# Changes to a nanobody against a C-type lysozyme inhibitor domain

The target was a C-type lysozyme inhibitor domain-containing protein from Alphaproteobacteria, possibly one domain of the full protein. The site lay mostly on β-strands and adjoining loops, combining glycine-rich stretches, several acidic side chains, an isoleucine and an arginine.

Target sequence: MSGFAAVALMLGLGLPAAANAEGARIVFDCTGADGTITRFVVAPVETDATGKGPIRVIFSGKTYDGVAASNRGPFQFGTEAEHFALLIEGEADGGGLKAQLHHATATASTLTPFTCETDI

Starting nanobody (VHH, 116 residues): EVQLVESGGGLVQAGGSLGLSCSASGLIFSSSSFGWYRQAPGKQREFVARIGRRGSTVYADTVKGRFTISRDNAKNTVYLQMNSLKPEDTAVYYCSSRDRGGDSYWGQGTLVTVSS

Computed backbone of the complex, before any changes:
Amino acid sequence: MSGFAAVALMLGLGLPAAANAEGARIVFDCTGADGTITRFVVAPVETDATGKGPIRVIFSGKTYDGVAASNRGPFQFGTEAEHFALLIEGEADGGGLKAQLHHATATASTLTPFTCETDI
Amino acid sequence: EVQLVESGGGLVQAGGSLGLSCSASGLIFSSSSFGWYRQAPGKQREFVARIGRRGSTVYADTVKGRFTISRDNAKNTVYLQMNSLKPEDTAVYYCSSRDRGGDSYWGQGTLVTVSS
């Protein structure tokens, strides 16, 4: 048997189960200087126990491929033409996180500061 | 069904102080972040302050050092203490909440008038 039954069982289960676990995603709600709240959803694809490895990031209504250096970032994501890095720089009062978003294209590079909250 | 009710607005002299309250119901308060925004006549709504679920704060530059946002999870209430008030602080002040799912809710607003 060509392994058709084994492939069908894997597809029928919809697993790997770890990808559907409640604690798999990291959600950052980040407040900018103008009070705008930006959400980053970091979904592990194949990360180790420290959170290092391939991720997907949902940001501004798009899903990007990316890589995490750890559960606390940096989280790098984007396309060949448009790169983002969410950098966790330290802690703020009340358990918030100081962060910056680096946004780079062929013609521009910006850093946007945030104060972020997460559920981890 | 979420309700945010602002109170504490009124008329105050320049240099004075005023405390606003925002009473929240129909939400999980400890899992929500809150903010104050204001809108003066003929102007766009602007950010004043936000407080996170665990108490982190962000202030607009125009109010830093004069305004303090706080929250009391036991009372389901968010506060804005406004000191050293100026005529340009005159506005309708709105309380806003954001839940863990990212949905936002708004109160009806409370009017603050600062006379010179």

All structures and binding effects here were computed, and none was measured experimentally. Numbering is sequential along each chain rather than by an antibody scheme. Target residues are labelled as such, and all others belong to the binder.

In the starting model, framework residues Y37 and F47 met the region around target G35, while V58 rested on target T31 and T115. In CDR2, R50 lay against target I37, and R53 and R54 hydrogen-bonded through their backbones to target E117. In CDR3, R98 touched target I37 and formed a salt bridge with target D29, close to the like charge of target R39. A script chose each round's changes and applied them to the best design so far, which also served as the comparison.

## 1. R100→G

The predicted verdict on R100→G was strongly beneficial, and the change was carried forward. Glycine kept the backbone hydrogen bond to target R39, which needs no side chain.

The contact differences lay elsewhere. F47 reached target A33, and R54 gained packing against target E117 and a salt bridge with target D119. R98 lost both its salt bridge with target D29 and its closeness to target R39. The gain may have come from this wider adjustment.

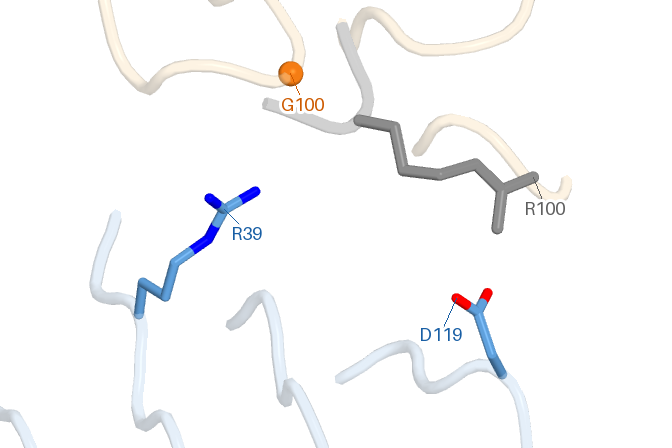
R100→G near target R39 and D119, with the old side chain gray, the new one orange and target residues blue. These views use one predicted model apiece and draw its polar contacts as dashes; the discussion ignores those that don't recur across predictions.

## 2. R53→Y/S56→E

With R53→Y/S56→E, predicted binding got much worse, and the binder could not be placed reliably. R53 had formed salt bridges with target D29 and D119. S56 had nestled against target G95 and hydrogen-bonded to target E117 through both backbone and side chain. Removing a positive charge and adding a negative one probably suited this acidic patch poorly.

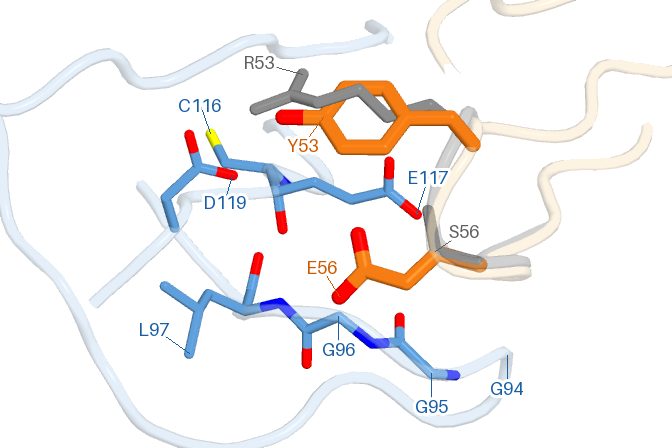
R53→Y/S56→E laid onto the earlier pose, near target G95, E117 and D119.

## 3. S56→H

S56→H was annotated as strongly affinity-reducing in the prediction. This change alone left the complex without a dependable model. The imidazole ring was probably too large for the space between target G95 and E117, where serine's small hydroxyl had made a hydrogen bond.

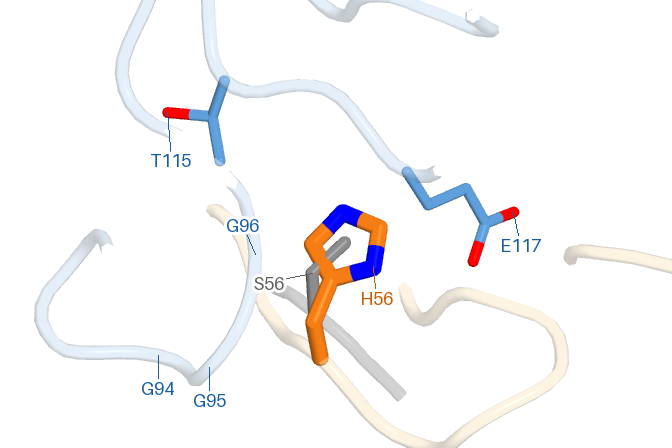
S56→H beside target G94, G95, G96 and E117.

## 4. R54→Y/S56→Q

The computed verdict on R54→Y/S56→Q was severely detrimental, with no trustworthy pose. Tyrosine could not reproduce the salt bridge from R54 to target D119. Glutamine can form hydrogen bonds, but its length may have crowded the space that S56 had occupied.

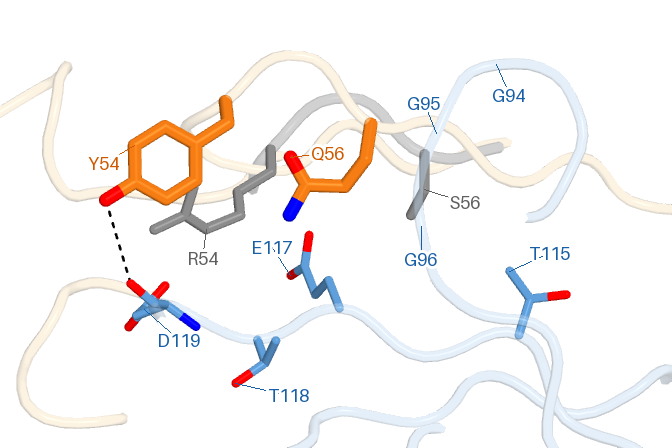
R54→Y/S56→Q near target G95, E117, T118 and D119.

## 5. S56→R/R98→H

When it came to S56→R/R98→H, modelled binding got far worse, and the binder's placement became uncertain. R98 had rested on target I37 and hydrogen-bonded to its backbone, a reach that histidine may lack. Arginine at 56 offered a charge complementary to target E117, but was plausibly too bulky.

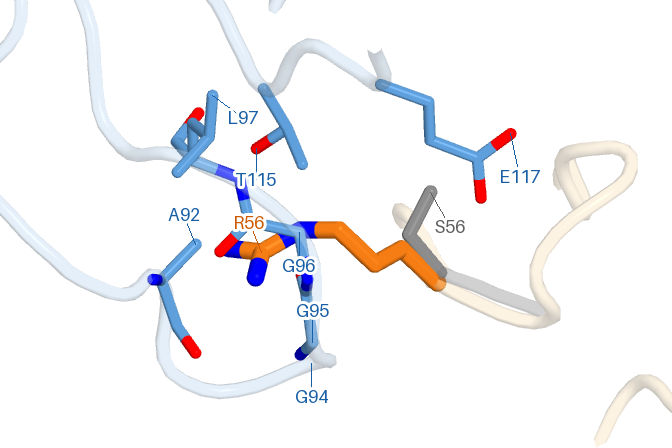
S56→R laid onto the earlier pose, near target G94, G95 and E117.

## 6. R54→K/S56→K

The predicted annotation for R54→K/S56→K was strongly affinity-reducing, and no reliable complex emerged. Lysine preserved the charge at 54, though it offers fewer hydrogen bonds than arginine. At 56 it replaced the short hydroxyl bonded to target E117 with a long chain. Given round 3, losing serine could have been enough to explain the result.

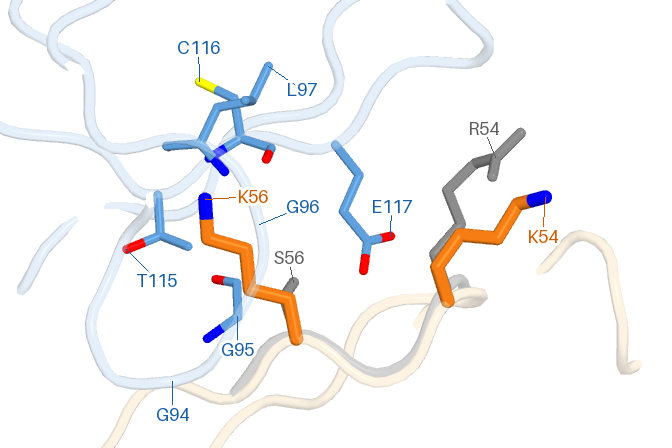
R54→K/S56→K laid onto the earlier pose, near target G95, T115 and E117.

## 7. R98→Y/S104→E

The predicted verdict on R98→Y/S104→E was beneficial, and both changes were kept. Y98 stayed against target I37 but gave up arginine's hydrogen bond to its backbone. Position 104, previously without a lasting contact, now leaned on the same isoleucine, while R54 lost its salt bridge with target D119.

Fuller cover of the hydrophobic target I37, or less positive charge near target R39, may have helped. Neither change was tested alone.

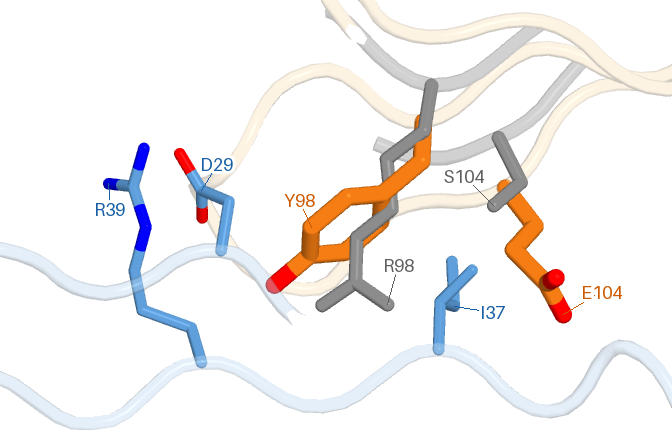
R98→Y/S104→E near target D29, I37 and R39.

## 8. R50→K

With R50→K, predicted binding got much worse, and the model gave no credible placement. R50 had lain across target T31 and I37. Since lysine kept the charge, arginine's longer reach or flat guanidinium group was probably what mattered.

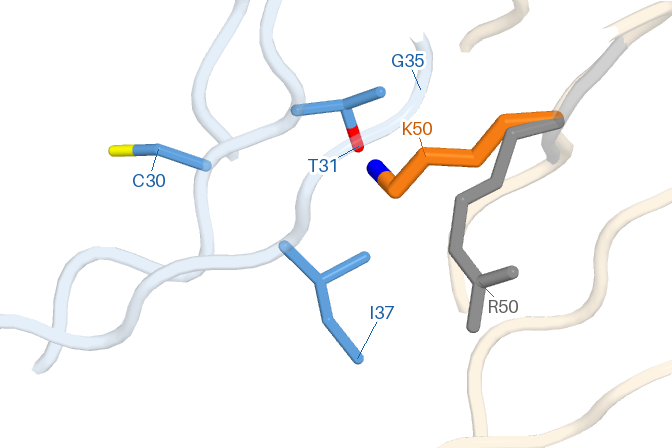
R50→K laid onto the earlier pose, near target T31, G35 and I37.

## 9. R54→A/E104→T

The computed annotation for R54→A/E104→T was affinity-reducing. A54 retained the backbone hydrogen bond to target E117 but no longer packed against it, and T104 lost touch with target I37. A new contact between Y98 and target R39 apparently did not compensate. Either shortened side chain could have been responsible.

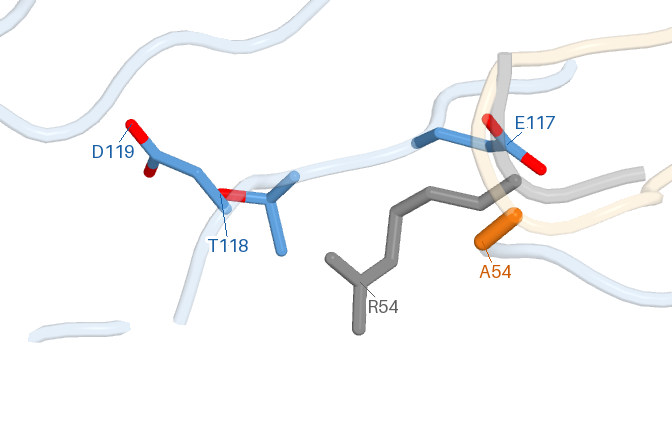
R54→A beside target E117, T118 and D119.

## 10. R50→K/G52→Y

For R50→K/G52→Y, the predicted verdict was severely detrimental, and the pose was unresolved. G52 had only grazed target E117, and a tyrosine might have crowded CDR2 there. However, R50→K had been similarly damaging alone, so this round said little about position 52.

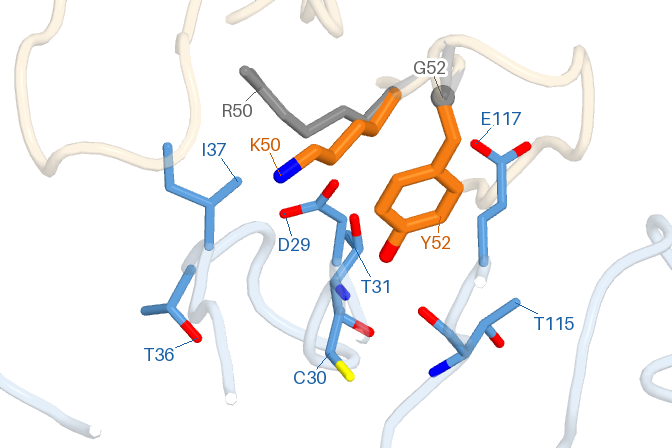
R50→K/G52→Y laid onto the earlier pose, near target T31, I37 and E117.

## 11. R54→N/Y98→S

When it came to R54→N/Y98→S, predicted binding stayed about where it was, and the pair was not adopted. N54 preserved both the backbone hydrogen bond and the packing with target E117. S98 only brushed target I37, and G100 lost its bond to target R39. The contacts did not explain why these losses cost so little.

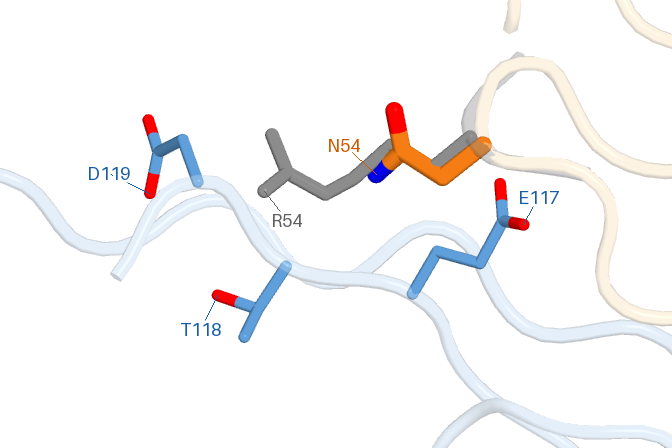
R54→N beside target E117, T118 and D119.

## 12. R54→E

R54→E was annotated as affinity-reducing in the model. Glutamate made the same contacts with target E117 as arginine had, so lost contacts did not account for the result. Repulsion from the acidic target E117 and D119 was a likely cause.

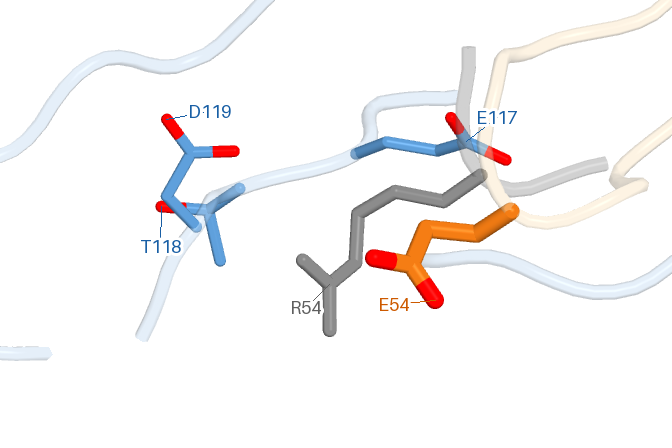
R54→E beside target E117, T118 and D119.

## 13. R50→T/V58→Y

The computed verdict on R50→T/V58→Y was detrimental. Y58 covered target T31 and T115 as valine had, but T50 lost target I37 and only skimmed target T31 and G35.

Elsewhere, R54 reached target D119, and S56 traded packing against target G95 for a hydrogen bond. F47 lost target A33, and G100 lost its bond to target R39. Shortening residue 50 was a plausible cause, although the tyrosine's effect was not separated.

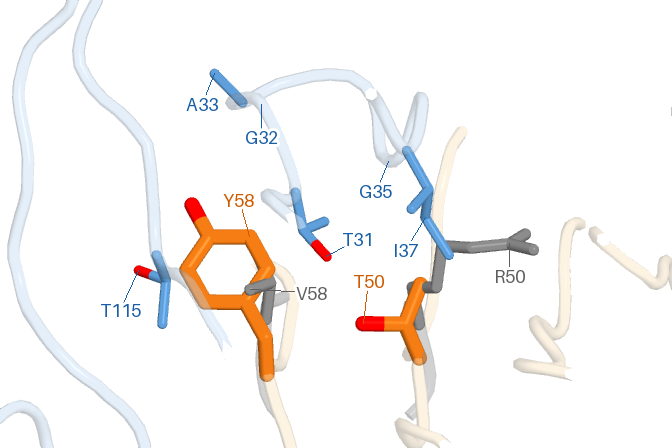
R50→T/V58→Y near target T31, G35, I37 and T115.

## 14. R54→L

With R54→L, modelled binding stayed roughly level, and arginine was retained. Leucine kept the backbone hydrogen bond and the packing with target E117. This suggested that a positive charge at 54 was dispensable in this design.

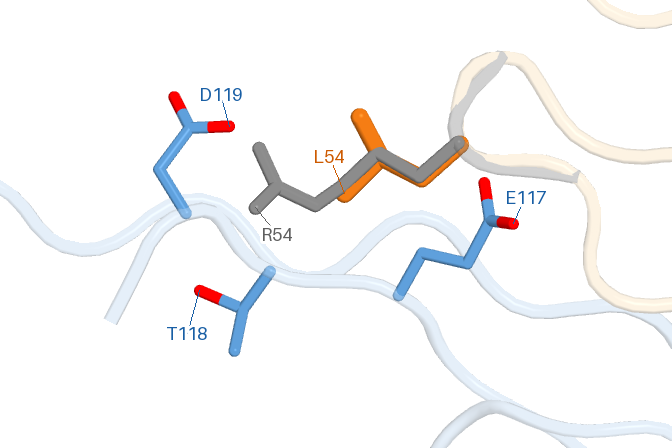
R54→L beside target E117, T118 and D119.

## 15. Y98→K

The predicted annotation for Y98→K was affinity-reducing. Lysine still touched target I37, and T57 gained a hydrogen bond to the backbone of target G94, so the contacts offered no clear explanation. A flexible, positive side chain may have been less suitable near target R39.

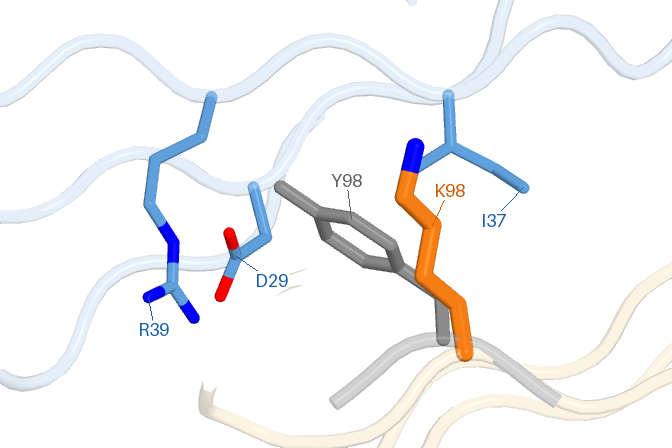
Y98→K near target D29, I37 and R39.

## 16. G100→R/G102→L

The predicted verdict on G100→R/G102→L was beneficial, and both changes were carried forward. Where G102 had made no stable contact, leucine settled against target I37 and R39. The restored R100 kept the backbone hydrogen bond to target R39 and, though close to that like charge, formed a salt bridge with target D119.

R50 and T57 gained hydrogen bonds to the backbones of target G35 and G94, respectively, while F47 lost target A33. Leucine's packing and the salt bridge could each have helped. Set against round 1, the result suggested that arginine's value at 100 depended on its neighbours, or that leucine outweighed its cost.

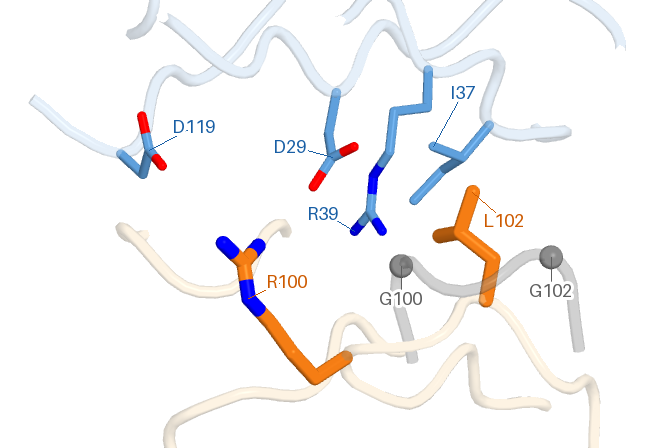
G100→R/G102→L near target D29, I37, R39 and D119.

## 17. R54→N/L102→E

With R54→N/L102→E, predicted binding got much worse. N54 kept its contacts with target E117. E102 formed a salt bridge with target R39 but left target I37, and R50 lost its hydrogen bond to target G35. Since N54 had been part of a neutral pair in round 11, losing leucine's hydrophobic packing was the likelier cause, and the new salt bridge appeared a poor substitute.

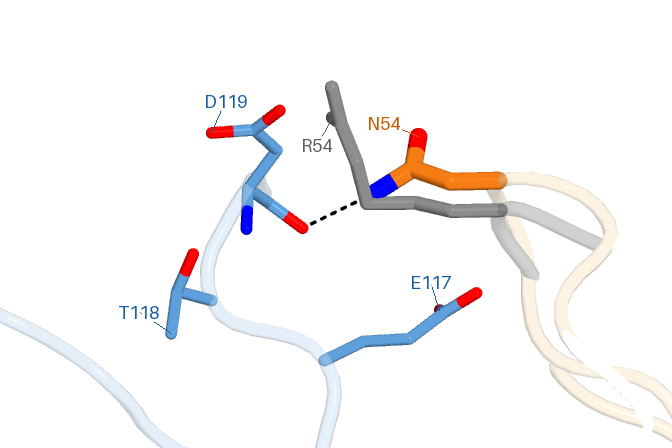
R54→N beside target E117, T118 and D119.

## The resulting design and what the target wants

The best design came from round 16 and was predicted to bind far better than the start, with a confidently modelled interface. Its net changes were R98→Y/G102→L/S104→E.

Final sequence: EVQLVESGGGLVQAGGSLGLSCSASGLIFSSSSFGWYRQAPGKQREFVARIGRRGSTVYADTVKGRFTISRDNAKNTVYLQMNSLKPEDTAVYYCSSYDRGLDEYWGQGTLVTVSS

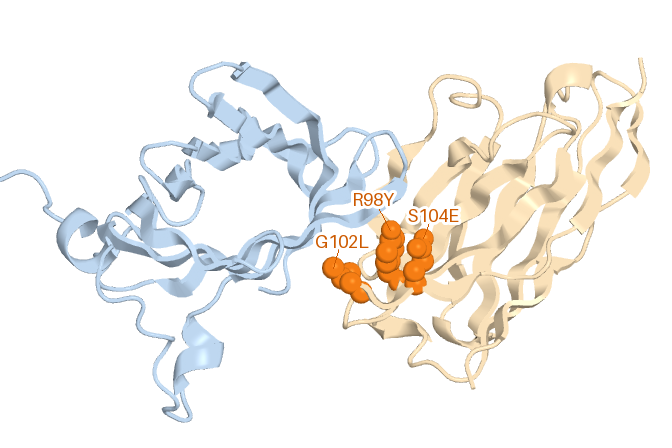
The final complex, with the target pale blue, the binder pale orange and side chains that differ from the start as orange spheres.

The predictions favored a CDR2 whose backbone, from R53 to S56, hydrogen-bonded to target E117. They favored a small serine at 56, where every larger replacement tried came with a large loss, and arginine at 50 across target T31 and I37. R53 paired with target D29, but was never changed alone. Position 54 accepted arginine, leucine and, in one pair, asparagine. Y37, F47, T57 and V58 supplied further contacts whose individual worth was not established.

In CDR3, the predictions favored covering target I37 with leucine at 102 and an uncharged residue such as tyrosine at 98. Position 100 bonded to target R39 through its backbone as either glycine or arginine. The role of E104 was less certain, as it was not among the final contacts.

The changes to avoid, by these predictions, were bulk at 56, lysine at 50 or 98, glutamate at 54, and probably the exchange of hydrophobic packing at 102 for a charge pair.